# Mutations in a nanobody directed at a VOC domain-containing protein

The binder, a nanobody, covered a patch of β-strands and adjoining loops on a VOC domain-containing protein from Actinomycetota.

Target sequence: MSPIAKFSLVAIDSRDPVALAEFYASITGWRIQPWQDDGWIELASEVGATIAFQKAPGHVPPQWPGDAHPQQLHLDFDVPDLDEGERRVLGIGARKTDLQPAPDNFRVFLDPAGHPFCLVRGA

Starting binder sequence: EVQLVESGGGVVQPGGSLRLSCAASGISFSVWSMYWYRQAAGIERELIASISDGGRTKYVDSVKGRFTISRDNSENTMYLQMNSLRAEDTGLYYCTAEPGEDGIWLHGRYRYWGQGTLVTVSS

Backbone model:
């Protein structure tokens, strides 16, 4: 059975898509594609995956944990060493959340736009 | 590393009682929701009881009134008191944990399972 469609990208809203694209480029090593204005920025891997960043001037950051402004999705990144991964993401502007449900297995951070993301110990 | 270790299983006659324990390590226990599943031979695992990080409990109809789930956050342990046991309660009992607390939308990827403890109800 053939699929209905091919996955293309996920887009992330922020008030500053250039800054957010640079943040995730530092995490992934992926390349920011050429752009002319900051309304839409693409970060693409050599193997075809793409994350896009859409300018949303009215974006209100989620609040994690909690239900007042709940997260609706999050990104996970695998790291070989949580302590080193944490040090490196903090160095590029991530913020570590106070609540860490299982800090030896995964750690929760906020990106510069306030979106929660996790570093996960593993391959 | 997250570990959940069940204990307290055994062989008991119909009408008898058993108390199961699930000792947890590697998590901030008070912010996790905890669950008991059971699996009879040839049947898929079924959820039978849950207790949220705030202490709210739920039961399936087949055990309501006979089983009591509880937790002791100072001991990082969840319990299942099983009374009035029946032959159909025979099975492998698993504890599971996922991040709890309203607005911690990380479950699914971060659900952990114990190895199970066997309960046999036979005359």
């Amino acid at each position: 059975m053939s699929p209905i469609a091919k996955f293309s990208l996920v887009a992330i809203d922020s008030r500053d898509p250039v800054a957010l694209a640079e943040f995730y480029a530092s995490i992934t090593g992926w390349r920011i594609q050429p752009w002319q204005d900051d309304g839409w920025i693409e970060l693409a891997s050599e193997v075809g995956a793409t994350i896009a960043f859409q300018k949303a001037p009215g974006h209100v950051p989620p609040q994690w944990p909690g239900d007042a402004h709940p997260q609706q999705l999050h990104l996970d990144f695998d790291v070989p060493d949580l302590d080193e991964g944490e040090r490196r993401v903090l160095g590029i502007g991530a913020r570590k959340t106070d609540l860490q449900p299982a800090p030896d297995n995964f750690r929760v951070f906020l990106d510069p736009a306030g979106h929660p993301f996790c570093l996960v110990r593993g391959a | 590393e997250v570990q959940l270790v069940e204990s307290g299983g055994g062989v008991v006659q119909p009408g008898g009682s058993l108390r199961l324990s699930c000792a947890a390590s590697g998590i901030s226990f008070s912010v996790w929701s905890m669950y008991w599943y059971r699996q009879a031979a040839g049947i898929e695992r079924e959820l039978i009881a849950s207790i949220s990080d705030g202490g709210r409990t739920k039961y399936v109809d087949s055990v309501k009134g006979r089983f009591t789930i509880s937790r002791d956050n100072s001991e990082n342990t969840m319990y299942l008191q099983m009374n009035s046991l029946r032959a159909e309660d025979t099975g492998l009992y698993y504890c599971t944990a996922e991040p709890g607390e309203d607005g911690i939308w990380l479950h699914g990827r971060y659900r952990y399972w114990g190895q199970g403890t066997l309960v046999t109800v036979s005359s």

All structures and changes in binding came from computation, not from experiment. Each variant was compared with the parent sequence, meaning the best design at that point. Residues were numbered sequentially along each chain rather than by an antibody scheme.

## Y to R at position 112

Arginine at this CDR3 position reduced predicted binding. The binder's tyrosine had only grazed target N105 and F106, and the variant could not be placed reliably, so the contacts left the loss unexplained.

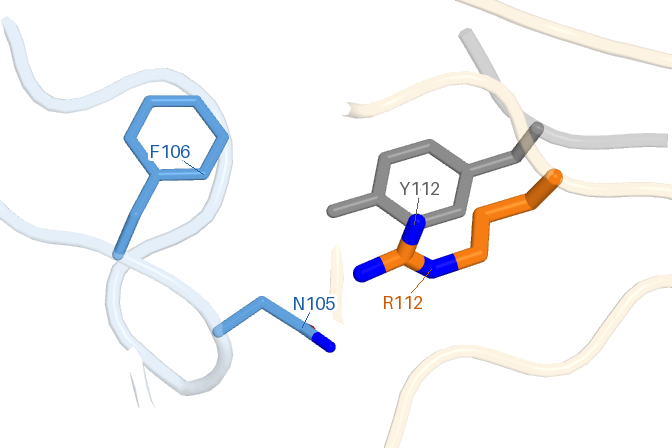
Y to R at position 112 near target N105 and F106, with the old side chain gray, the new one orange and target residues blue. Here and below, any dashes link polar atoms that lie close in one sampled model; a bond that most other predictions lack is treated as absent in the text.

## Y to L at position 110

The modelled interface deteriorated with leucine here. Binder Y110, in CDR3, had hydrogen-bonded to target D76 and rested against target F106 and V120. No dependable binding mode emerged, perhaps because leucine cannot reproduce a ring's reach and flat face.

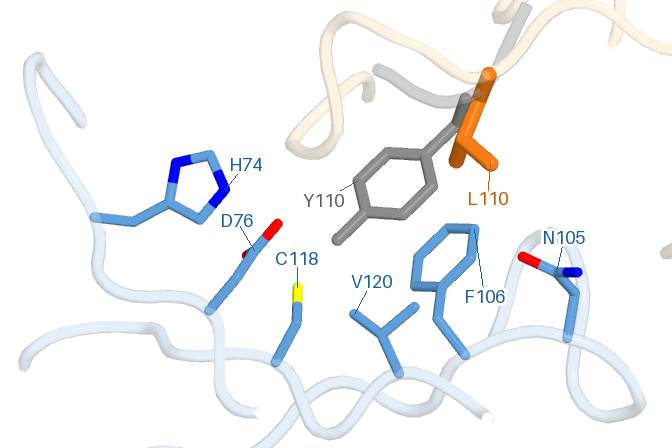
Y to L at position 110, beside target D76, F106 and V120.

## I to V at position 27 and Y to F at position 110

This pair was expected to reduce affinity. Binder I27, in CDR1, had merely brushed target P101 and A102, while phenylalanine removed the hydroxyl bonded to target D76. The resulting complex was uncertain, and neither mutation could be blamed alone.

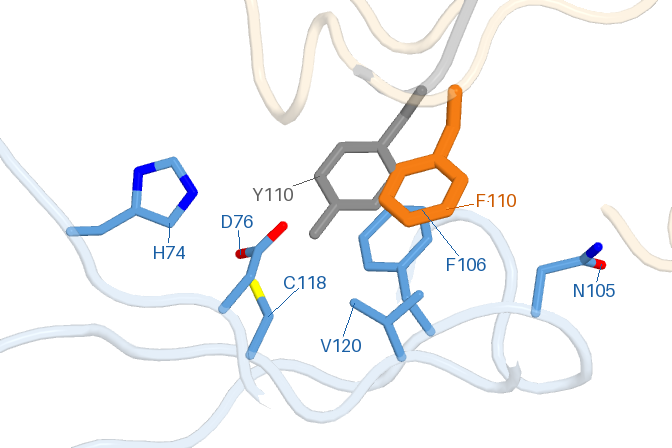
Y to F at position 110, with target D76, F106 and V120.

## D to G at position 102 and I to G at position 104

Predicted binding fell with these CDR3 glycines, and the binder's placement became doubtful. Binder D102 had sat near the like-charged target D67, and binder I104 against target L99. Lost packing and added flexibility may have outweighed any relief of repulsion.

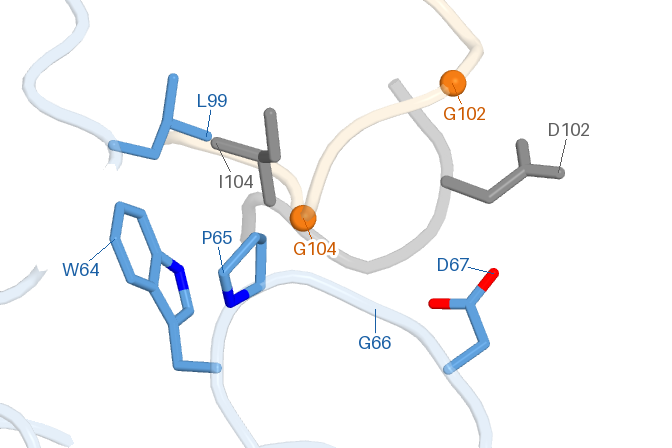
Glycines at binder positions 102 and 104, near target D67 and L99.

## G to L at position 103 and H to I at position 107

Together, these CDR3 mutations improved predicted binding, and the variant became the parent sequence. Binder G103 had made a backbone hydrogen bond with target G66, whereas binder H107 had no lasting contact. The new leucine lay against target W64, P65, L99 and P101, bonding to W64 through its backbone, and the isoleucine met target P101 and F106. Burial of these nonpolar surfaces probably helped, although the contributions were not separated.

Elsewhere, binder D102 and L106 gained backbone bonds to target G66 and H74, respectively, while binder V2 and S28 lost bonds to target N105 and Q100.

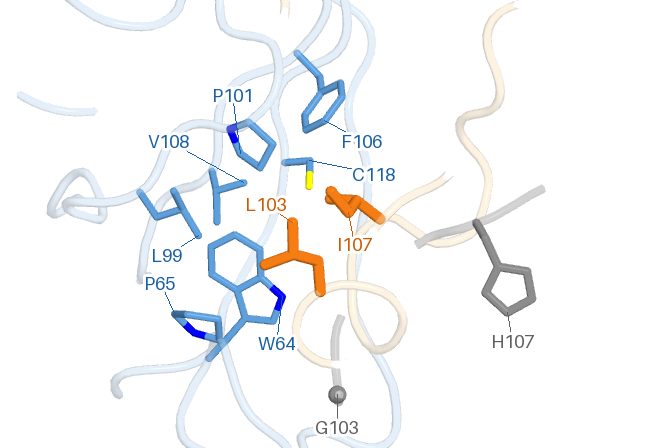
Binder L103 and I107 among target W64, P65, L99, P101 and F106, with the old binder superposed on the new pose.

## D to S at position 102

Serine here was expected to reduce affinity. It kept the aspartate's backbone bond with target G66 but not its packing there. Binder L106 also lost contact with target H74 and V108, suggesting a wider CDR3 disturbance, although binder Y110 gained a bond to target D76.

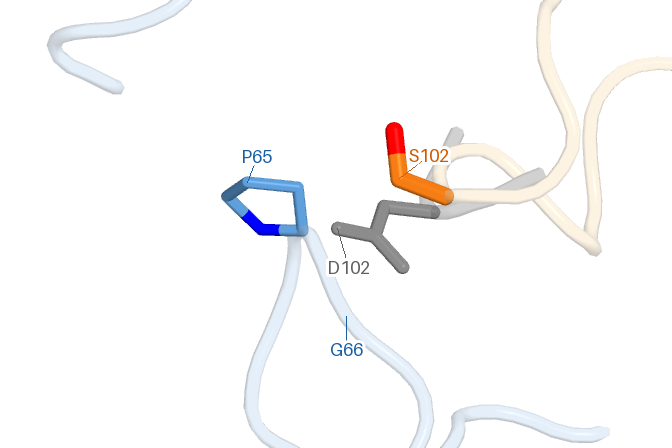
D to S at position 102, next to target P65 and G66.

## W to L at position 32 and L to W at position 103

The exchange sharply reduced predicted binding, leaving no credible complex. In CDR1, binder W32 had covered target P101 and hydrogen-bonded to its backbone, a bond that leucine's side chain cannot make. Tryptophan may also have crowded the space that binder L103 filled between target W64 and P101.

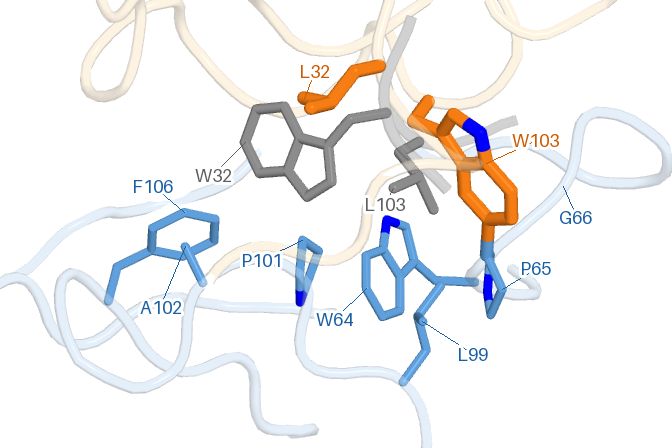
Mutations to binder L32 and W103, around target W64, L99 and P101.

## L to E at position 106

With glutamate at this CDR3 position, the modelled interface deteriorated severely. The leucine had nestled among target W64, H74, V108, P116 and C118. The variant found no convincing pose, plausibly because burying a charge in this largely nonpolar pocket is costly.

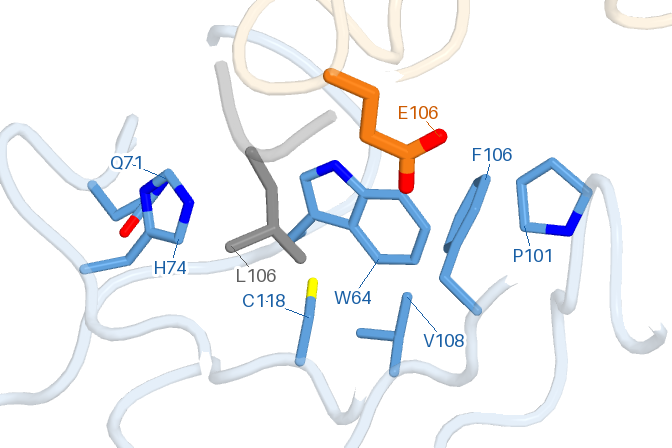
L to E at position 106, overlaid on the earlier pose near target W64, H74, V108 and C118.

## S to I at position 28 and L to F at position 106

Predicted binding was reduced by this combination. Isoleucine in CDR1 preserved serine's backbone bond and packing with target P101. Phenylalanine kept leucine's contacts and added target Q71 and F117, but binder W105 lost its packing against target P70. The larger ring may have touched more while fitting less well.

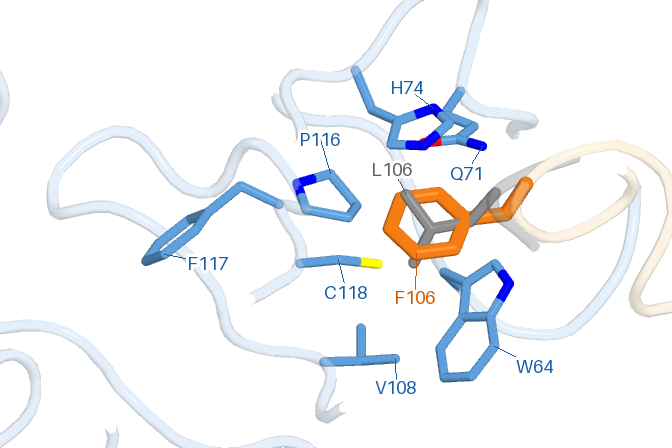
L to F at position 106, among target W64, Q71, H74 and F117.

## Y to F at position 110 and Y to L at position 112

These mutations lowered the expected affinity. Phenylalanine added target V120 to the tyrosine's contact with target F106, but leucine scarcely reached target N105, against which binder Y112 had rested. That looser contact may have been responsible.

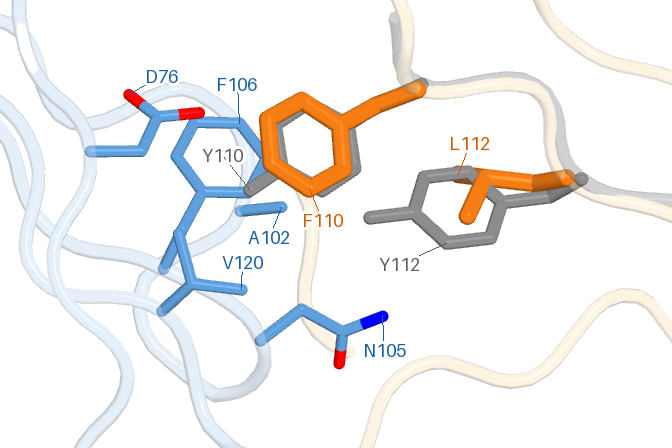
Mutations to binder F110 and L112, facing target N105, F106 and V120.

## V to F at position 31 and W to Y at position 105

The modelled interface deteriorated in this variant. In CDR1, phenylalanine retained valine's contact with target L99 but not P101. In CDR3, tyrosine kept tryptophan's contacts with target D67, P70 and Q71, but lay against target G66 instead of hydrogen-bonding to it. Either loss could have mattered.

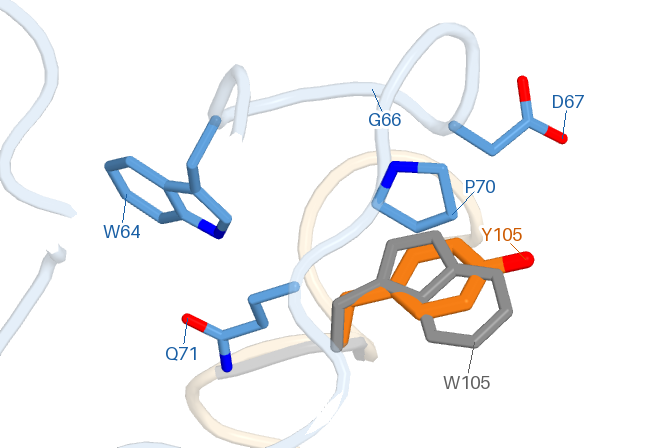
W to Y at position 105, alongside target G66, D67, P70 and Q71.

## L to F at position 106 and Y to M at position 112

A large drop in predicted binding followed, with no trustworthy pose. Binder L106 had occupied the pocket around target H74 and V108, and binder Y112 had leaned on target N105. Crowding the pocket while removing that tyrosine ring may have imposed a combined penalty.

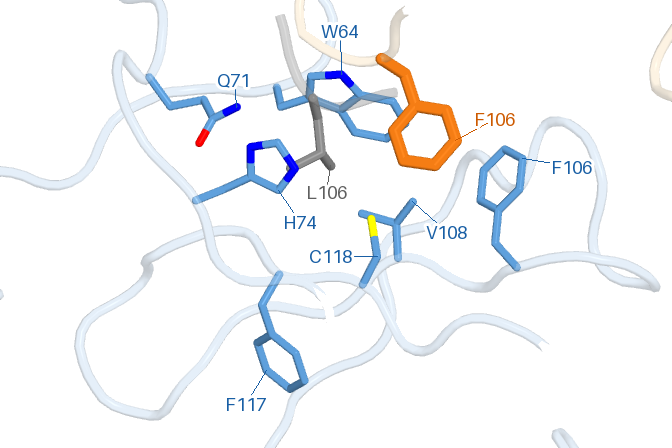
L to F at position 106, superposed on the earlier pose beside target W64, H74 and V108.

## W to Q at position 105 and Y to F at position 110

This pair was expected to enhance affinity and was carried forward. Glutamine replaced tryptophan's contacts along target G66, D67, P70 and Q71 with a hydrogen bond to D67. Phenylalanine reached target F106 and V120, where the parent's tyrosine had engaged only F106. An amide may suit the acidic loop and a plain ring the nonpolar strand residues, but neither mutation was tested alone.

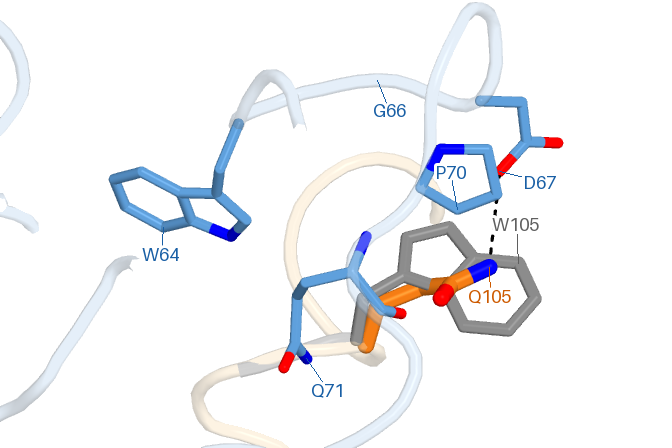
W to Q at position 105, near target G66, D67, P70 and Q71.

## I to V at position 27 and W to M at position 32

Predicted binding was greatly reduced by these CDR1 mutations. Valine maintained isoleucine's contact with target A102. Methionine, however, only skimmed target P101, giving up tryptophan's hydrogen bond there and its packing against target P101 and F106. Binder L103 also lost contact with target P101. Tryptophan's removal seemed the likelier cause.

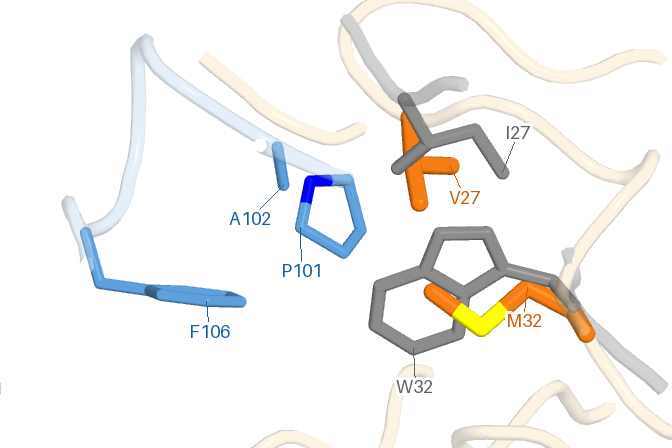
Mutations to binder V27 and M32, with target P101, A102 and F106.

## I to S at position 107 and F to Y at position 110

Here the modelled interface deteriorated markedly. Serine made no persistent contact where isoleucine had covered target P101 and F106, and binder L103 lost its bond to target W64. Tyrosine kept the ring's packing and restored the bond to target D76, apparently too little to offset the lost nonpolar burial.

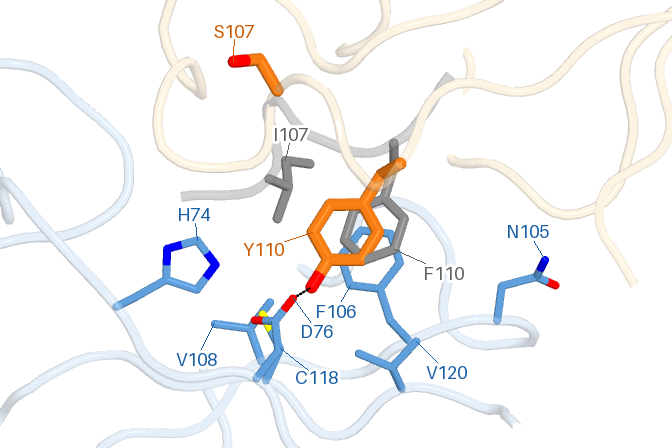
Mutations to binder S107 and Y110, near target D76, F106 and V120.

## S to V at position 28

Valine in this CDR1 position improved predicted binding and was retained. Like serine, it touched target P101 and shared a backbone bond with it, so local contacts did not explain the gain. Binder V2 regained target N105 and binder I107 reached target W64, while binder V31 lost target P101 and binder Y112 lost a bond to target N105. The β-branched side chain may have subtly reseated the loop.

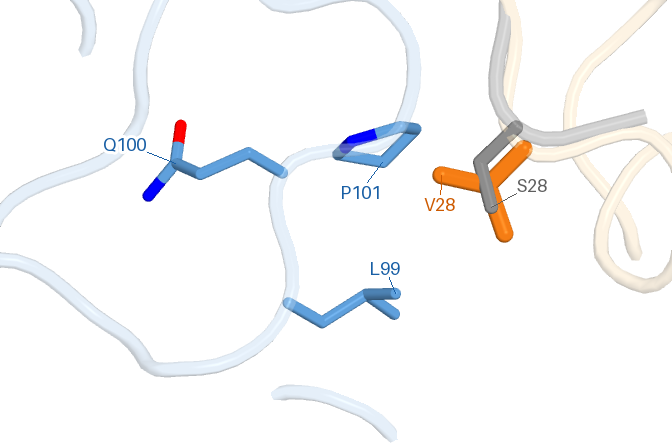
S to V at position 28, beside target L99, Q100 and P101.

## The final design and what the predictions favored

The best design carried V28, L103, Q105, I107 and F110. Its interface was modelled with confidence, and its predicted binding far exceeded that of the start.

Final binder sequence: EVQLVESGGGVVQPGGSLRLSCAASGIVFSVWSMYWYRQAAGIERELIASISDGGRTKYVDSVKGRFTISRDNSENTMYLQMNSLRAEDTGLYYCTAEPGEDLIQLIGRFRYWGQGTLVTVSS

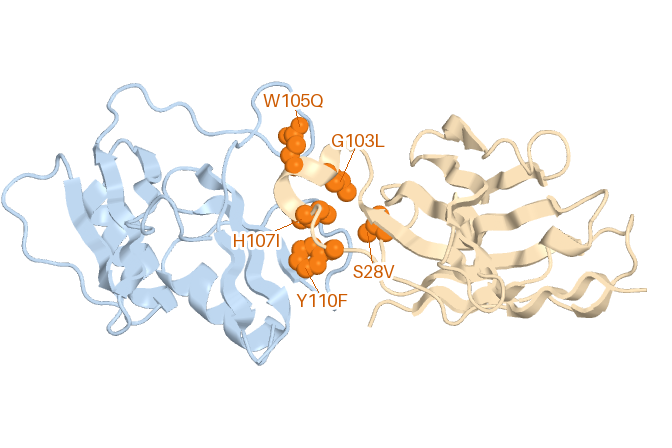
The final complex, with the target pale blue, the binder pale orange and side chains differing from the start as orange spheres.

The predictions favored an aliphatic CDR3 core: binder L103 and I107 against target W64 and P101, and binder L106 in the pocket by target H74 and V108. Around it, they favored tryptophan at binder position 32 to cover and hydrogen-bond target P101, valine at 28, and aspartate over serine at 102. Aromatic rings suited binder position 110, facing target F106 and V120, and position 112, facing target N105. Glutamine at 105 was favored in combination with F110, and binder R109, never varied, formed a salt bridge with target D76.

The predictions disfavored glutamate at binder position 106, leucine at 110 and arginine at 112. On the less direct evidence of paired mutations, they also disfavored bulky aromatics at 103 or 106, serine at 107, glycines at 102 and 104, and replacement of W32.